The target is a YybH family protein from Gemmatimonas sp. UBA7669, possibly a single domain of it.

Target sequence: MTQAIRALFAAAERGDMAALDSLYAGDSLIVMEGAGINRGWTDYRDHHLAPELKEFRNFRYRPFEIEARVSGTMAWANFRYALMADLPDRKVDAVGRGTAILERRGNRWIVRLTHTASRARRAGDPPMP

Starting minibinder sequence: HRLSAEELEEQINEVYRVLRQFWREADDDPDYESPDGIDDDSIYFFVLEVFIGEEEAERVRRRRR

Predicted structure:
């Protein structure tokens, strides 16, 4: 199950939209990220995720301290993450926290809900993994 | 293999508790960005929606008002 969280971050880091398409639930997805809420994969992909991935340069997006539980066809996890990227007018260097709920569909874990929040890196924060 | 109503409720509450605990840790730090309109009740109903679907979750929400 922790590998599903790692795979999600890795797909985003490399901009692999086909992989991301296969990892997220469709209409039933709920994403809470920073100041935004998106319902459904198409809304999240088109209005949040894809624009950001297109703009980021030297993007690094890595989870750590992943704790996960599985019960039947459901799984839930909490994790921390580091995010670095270059934008046209500034650099982003952030640490964040998140939770996710996933559902087993066949041989794969599909993301049903994520909740993330981040802030600028401070002295004492863990390094980029 | 279907969970009983009691087992399903226990699973929903456990998931909510884990998410709420982790979310509360972030809330204590004012530098974290918070999503607009997300409070403890909203998080609970989003979790409920994942497990029982949007229509059923909305019915529960209205009953609890």
């Amino acid at each position: 199950m922790t590998q599903a969280i790692r795979a999600l971050f890795a797909a985003a880091e490399r901009g692999d939209m086909a992989a991301l398409d296969s990892l997220y639930a469709g209409d039933s997805l709920i994403v809470m990220e920073g100041a935004g809420i998106n319902r459904g994969w198409t809304d999240y992909r088109d209005h949040h995720l894809a624009p950001e991935l297109k703009e980021f340069r030297n993007f690094r997006y890595r989870p750590f301290e992943i704790e996960a539980r599985v019960s039947g066809t459901m799984a839930w996890a909490n994790f921390r993450y580091a995010l670095m990227a270059d934008l046209p007018d500034r650099k982003v260097d952030a640490v964040g926290r998140g939770t996710a709920i996933l559902e087993r569909r066949g041989n794969r874990w599909i993301v049903r809900l994520t909740h993330t929040a981040s802030r600028a890196r401070r002295a004492g924060d863990p390094p980029m993994p | 293999h279907r969970l009983s109503a009691e087992e399903l409720e226990e699973q929903i509450n456990e998931v909510y508790r884990v998410l709420r605990q982790f979310w509360r840790e972030a809330d204590d730090d004012p530098d974290y960005e918070s999503p607009d309109g997300i409070d403890d009740d909203s998080i609970y109903f989003f979790v409920l929606e994942v497990f029982i679907g949007e229509e059923e979750a909305e019915r529960v929400r209205r009953r609890r008002r």

All structures and changes in binding described here were predicted by computation, and none was confirmed by measurement.

## Trial 1

W23L, D31G and E49D likely made a poorer binder than the baseline, the best design so far, which here was the starting sequence. In the binder's first helix, Leu23 kept tryptophan's contact with target His115 but no longer packed against Ala117. Gly31 in the loop gave up a salt bridge to target Arg122, and the shorter Asp49 in the second helix lost one to target Arg39.

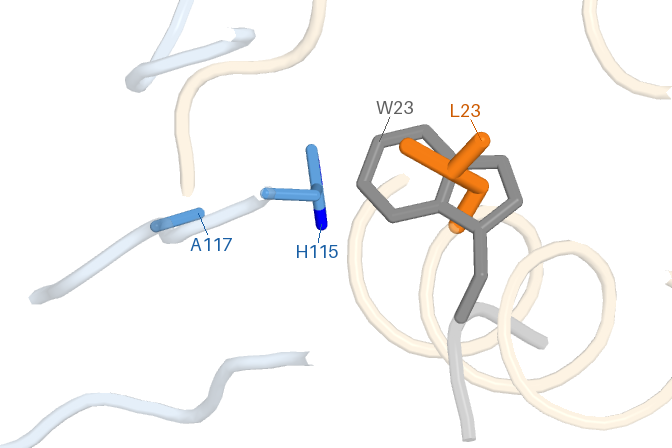
W23L beside target His115 and Ala117, with the old side chain gray, the new one orange and target residues blue. Dashes in these pictures mark polar contacts in a single prediction; the description keeps to bonds found in a majority of the models.

## Trial 2

With W23L, S34Y and F46Y, predicted affinity stayed about level, and the baseline stood. Binder Leu23 only grazed target His115, but Tyr34 in the loop gained packing on target Ala117, perhaps compensating. In the second helix, Tyr46 lay against target Ile30, Met32 and Ile37 just as phenylalanine had.

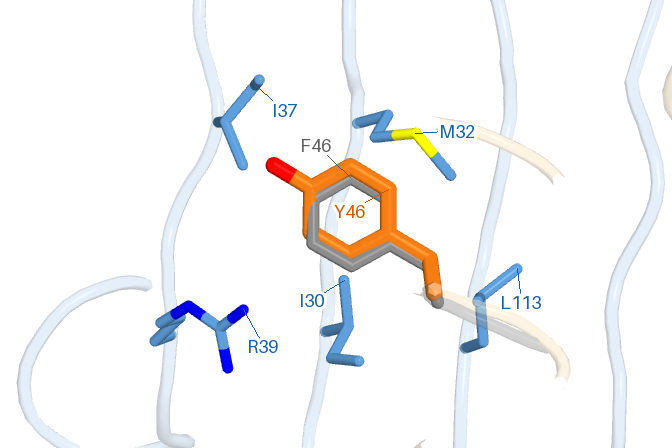
F46Y with target Ile30, Met32 and Ile37.

## Trial 3

Predicted affinity for the target improved after D31G, I38L and F46E, and this design became the baseline. Binder Glu46 left target Ile30 and Ile37, stayed on Met32, and reached Leu113 and His115. Glutamate can pack with its carbon stem while its tip accepts a hydrogen bond, as it did here with His115. In the binder's loop, Leu38 let go of target Met32 and Ile37, and Gly31 lost the Arg122 salt bridge, although Pro30's backbone now bonded to that arginine. No mutation could be credited alone.

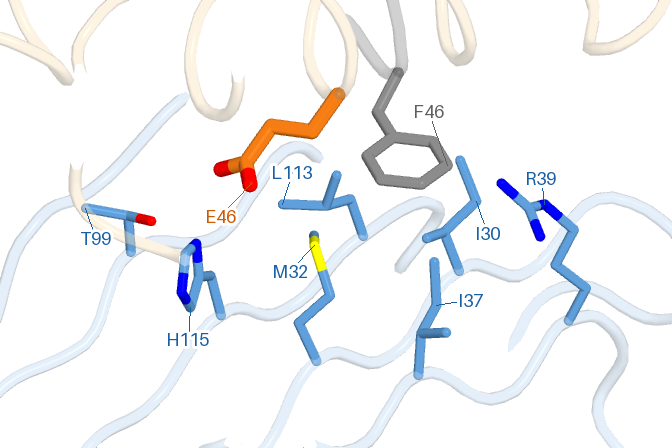
F46E with target Met32, Leu113 and His115.

## Trial 4

P30N, E33D, V47I and E49S likely weakened binding relative to the new baseline. Shortening binder Glu33 removed its hydrogen bonds to target Ser118, and Ser49 lost both packing on target Ile30 and the Arg39 salt bridge. These losses apparently outweighed binder Ile47's firmer contact with target Ile101. Binder Asn30 preserved the backbone bond to target Arg122.

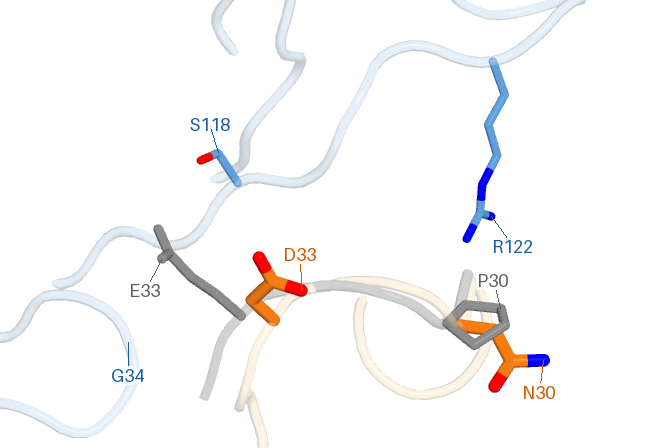
E33D and P30N with target Gly34, Ser118 and Arg122.

## Trial 5

With Q11Y, E25D, E46V and E49R, predicted affinity fell sharply. The variant could not be placed reliably on the target, so only the old contacts offered clues. Binder Gln11 had hydrogen-bonded to the backbone of target Ser71, and Glu46 to target His115, which valine's side chain cannot do. Binder Arg49 put a positive charge where glutamate had paired with target Arg39.

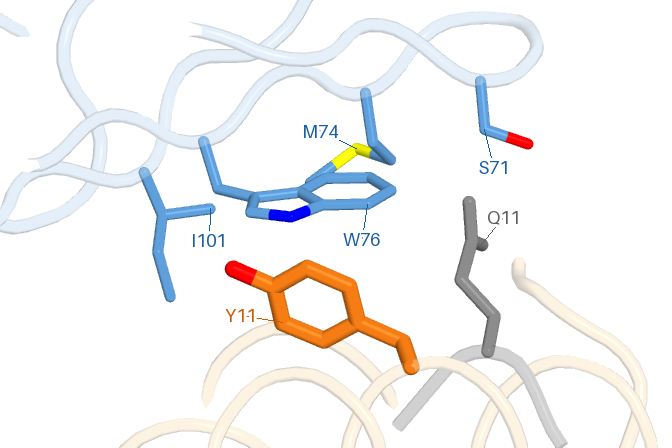
Q11Y, laid onto the baseline's pose, with target Ser71, Met74 and Trp76.

## Trial 6

Predicted affinity was greatly reduced after F22G, Y32R, E46L and E54Q. Binder Gly22 removed a ring that had covered target Asn78, Arg97, Gly98 and Thr99. In the loop, Arg32 occupied tyrosine's site but brought positive charge close to target Arg97 and Arg119, probably causing repulsion. Binder Leu46 lost the bond to target His115, and Gln54 the salt bridge to target Arg39.

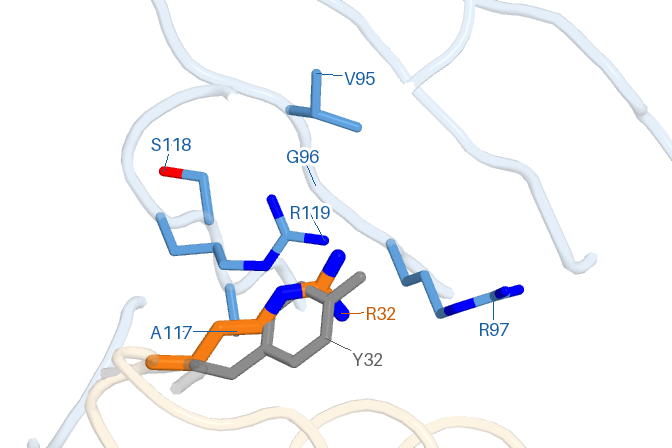
Y32R with target Arg97, Ala117 and Arg119.

## Trial 7

E9D, E14D, D36H and E54L likely gave a better binder, and all four were carried forward. In the binder's loop, Asp36 had made no lasting contact, whereas His36 packed on target Met32 and Ile37. Covering that hydrophobic patch plausibly drove the gain, though it was not tested alone. Leu54 in the third helix still packed on target Arg39, without the salt bridge. Binder Asp14 loosened from target Trp76, and position 9 remained off the interface.

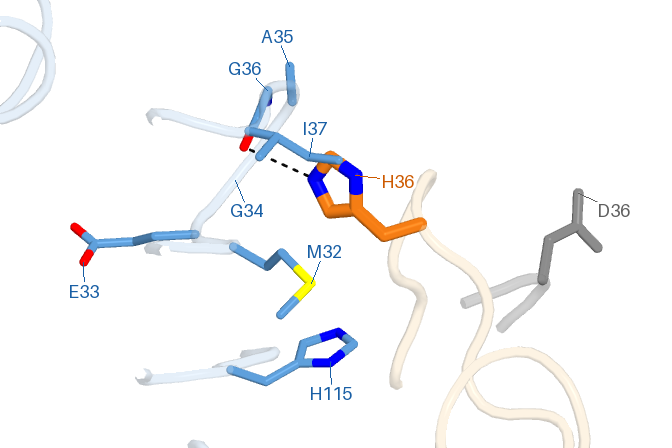
D36H with target Met32 and Ile37, the old binder laid onto the new pose.

## Trial 8

With Q11Y, V18Y, Y32K and E46I, predicted affinity dropped far below the new baseline, and the binder shifted on the target. Its Tyr11 and Tyr18 found hydrogen bonds to target Thr99 and Glu67, respectively. However, binder Lys32 abandoned the site between target Arg97 and Arg119, and Ile46 traded target Leu113 and His115 for Ile30. The new bonds apparently did not make up for these losses.

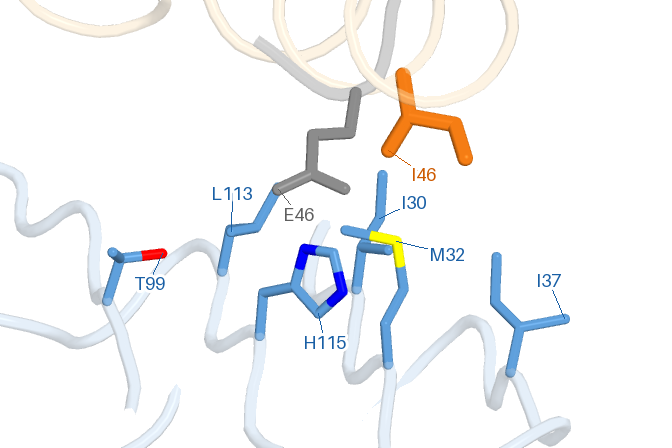
E46I with target Ile30, Met32, Leu113 and His115.

## Trial 9

Predicted affinity was much reduced after L19A, F22E and P35A. In the first helix, Ala19 was too short to cover target Trp76, Thr99 and Ile101 as leucine had, and Ala35 in the loop drew back from target Gly34 and Ala35. Binder Glu22 gained a hydrogen bond to target Asn78 and a salt bridge to Arg97, but these seemed a poor exchange for the lost nonpolar packing.

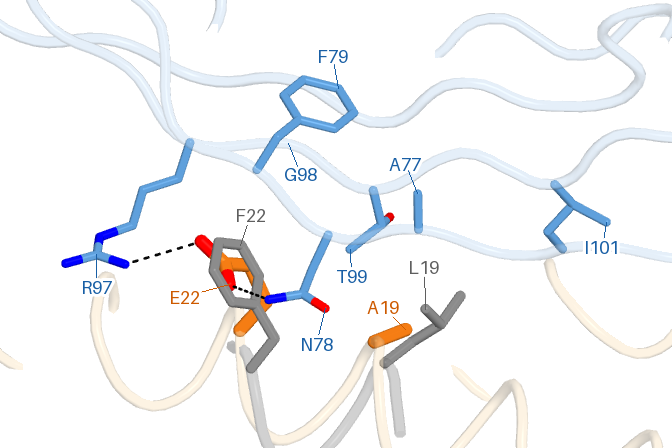
F22E and L19A with target Asn78, Arg97, Thr99 and Ile101.

## Trial 10

V18W, F22E and E33K likely made a poorer binder than the baseline. Binder Trp18 stayed on target Trp76 and spread to Glu67 and Ala68, while position 33 had little contact either way. Binder Glu22 again paired with target Arg97, and again binder Asp29 lost its own bridge to that arginine, suggesting that the salt bridge had merely changed hands.

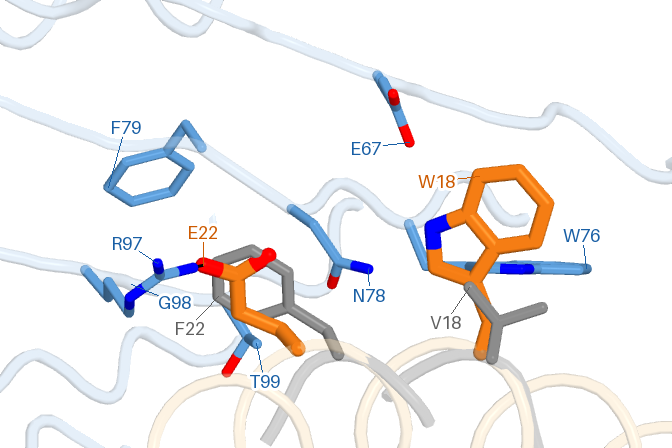
F22E and V18W with target Glu67, Trp76 and Arg97.

## Trial 11

With A26E, V47A and V50I, predicted affinity fell steeply. In the second helix, Ala47 lost valine's contact with target Ile101, while Ile50 kept the contacts with target Ile101, Arg112 and Leu113. Binder position 26 remained marginal. Elsewhere, binder Leu19 came off target Trp76 and Glu46 off target Leu113, hinting that both helices sat less snugly.

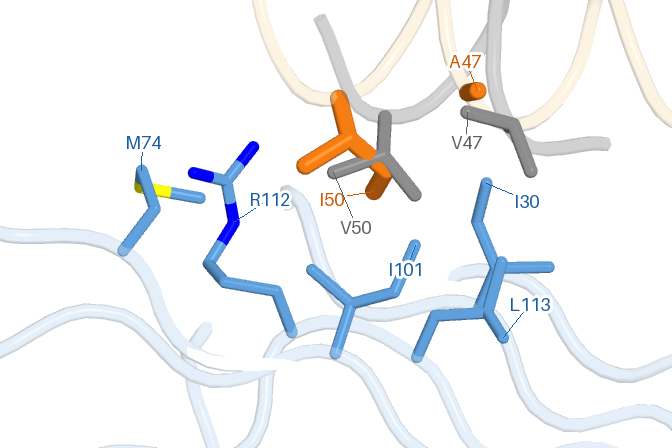
V50I and V47A with target Ile101, Arg112 and Leu113.

## Trial 12

Predicted affinity was strongly reduced after F22Q, Y32F and H36S. Binder Phe32 packed like tyrosine but, lacking the hydroxyl, lost the hydrogen bond to target Arg119. Binder Gln22 bonded to the backbone of target Gly98 but left Thr99, and Ser36 uncovered target Met32 and Ile37. Any of these losses could have contributed.

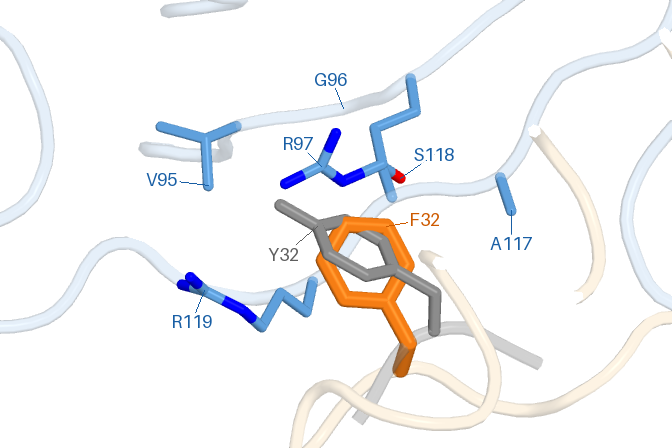
Y32F with target Arg97, Ala117 and Arg119.

## Trial 13

W23Y, E33F and G37Y likely produced a far poorer binder, and its position on the target was uncertain. Binder Trp23 had spanned target Arg97, Gly98, Thr99, His115 and Ala117 and hydrogen-bonded to Thr99, a reach tyrosine might not match. The other mutations added bulky rings at loop positions with little previous contact, and losing Gly37's flexibility may have strained the loop.

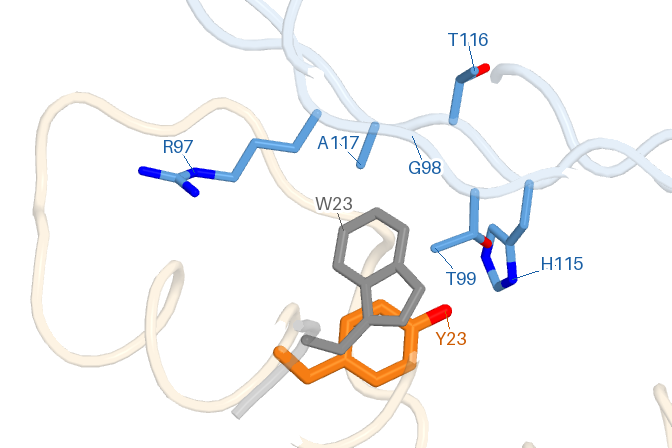
W23Y, laid onto the baseline's pose, with target Thr99, His115 and Ala117.

## Trial 14

With G31L, Y32R, E46K and V47I, predicted affinity went far down. Binder Leu31 took over tyrosine's site between target Arg97 and Arg119, leaving Arg32 without a stable partner. Binder Lys46 lost the bond to target His115 and sat near the like-charged Arg39, probably unfavorably. Binder Ile47 simply kept the contact with target Ile101.

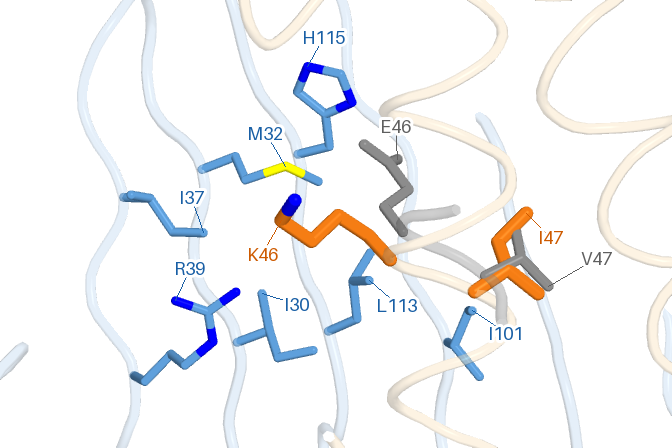
E46K and V47I with target Arg39, Ile101 and His115.

## Trial 15

Predicted affinity was severely reduced after W23T, Y32V and E49I, and no dependable bound structure emerged. The binder's Trp23 and Tyr32 had both lain across target Arg97 and Ala117, and small branched side chains presumably could not cover that surface. Binder Ile49 also lacked the charge to pair with target Arg39.

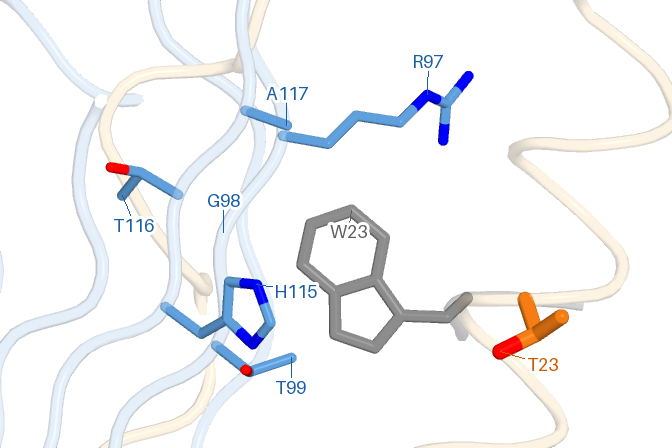
W23T, laid onto the baseline's pose, with target Arg97, Thr99 and Ala117.

## Trial 16

Y32W, E46R and F51K likely made a much poorer binder than the baseline. Binder Trp32 kept tyrosine's packing but not its hydrogen bond to target Arg119. Binder Arg46 left target Leu113 and His115 and approached Arg39, another probable charge repulsion. Binder Lys51 still touched target Met74, though it offered a less hydrophobic partner than phenylalanine.

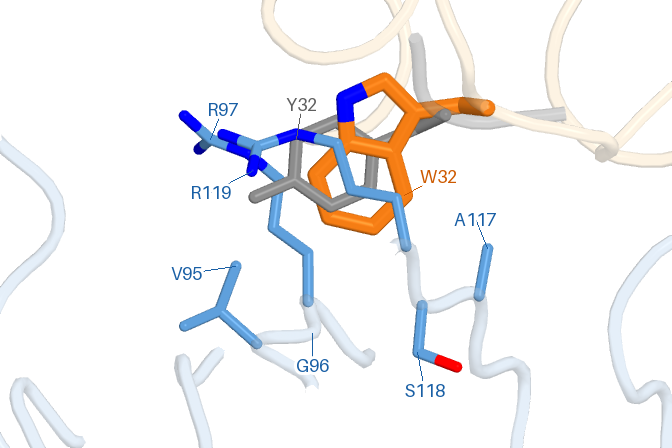
Y32W with target Arg97, Ala117 and Arg119.

## Trial 17

With G31R, I43A and V50I, predicted affinity fell a long way. Binder Arg31 placed positive charge near target Arg122, while position 43 had little contact before or after. Binder Ile50 kept its packing but lost the backbone hydrogen bond to target Arg112. As in trial 11, binder Leu19 came off target Trp76, so the larger residue at 50 may have disturbed the fit.

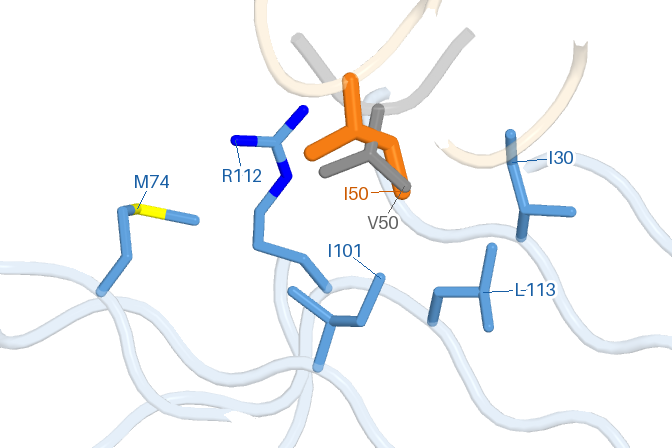
V50I with target Ile101, Arg112 and Leu113.

## What the predictions favor

The best design came from trial 7 and carried E9D, E14D, D31G, D36H, I38L, F46E and E54L. Its interface was modelled with confidence, and it was predicted to bind far better than the start.

Final sequence: HRLSAEELDEQINDVYRVLRQFWREADDDPGYESPHGLDDDSIYFEVLEVFIGLEEAERVRRRRR

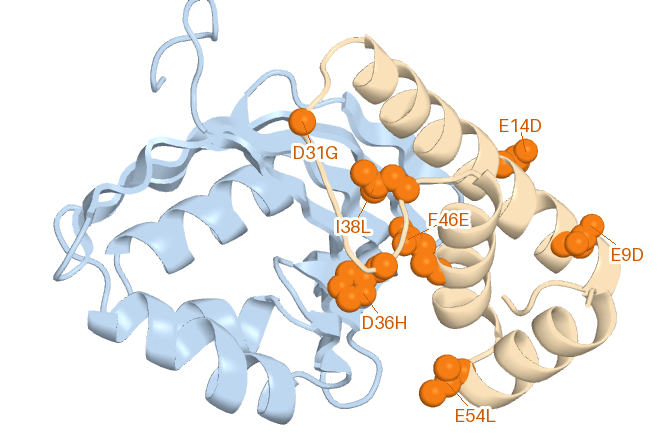
The final complex, with the target pale blue, the binder pale orange and side chains that differ from the start as orange spheres.

Because mutations always came in groups, preferences at single positions remain inferences. In the binder's first helix, the predictions favored hydrophobic Val15, Val18 and Leu19 against target Trp76, and aromatic Phe22 and Trp23 across the strand from target Arg97 to Thr99. In the loop, they favored acidic Asp29 near the target's arginines, Tyr32 with its ring and hydroxyl at target Arg119, and His36 over target Met32 and Ile37. In the second helix, they favored Glu46 bonding to target His115, Glu49 pairing with target Arg39, valines at 47 and 50 on target Ile101, and Phe51 on target Met74.

The changes to avoid, by these predictions, were positive charge at binder positions 31, 32, 46 and 49, small or polar replacements at 19 and 22, isoleucine at 50, and aliphatic side chains at 46 that gave up the hydrogen bond to target His115.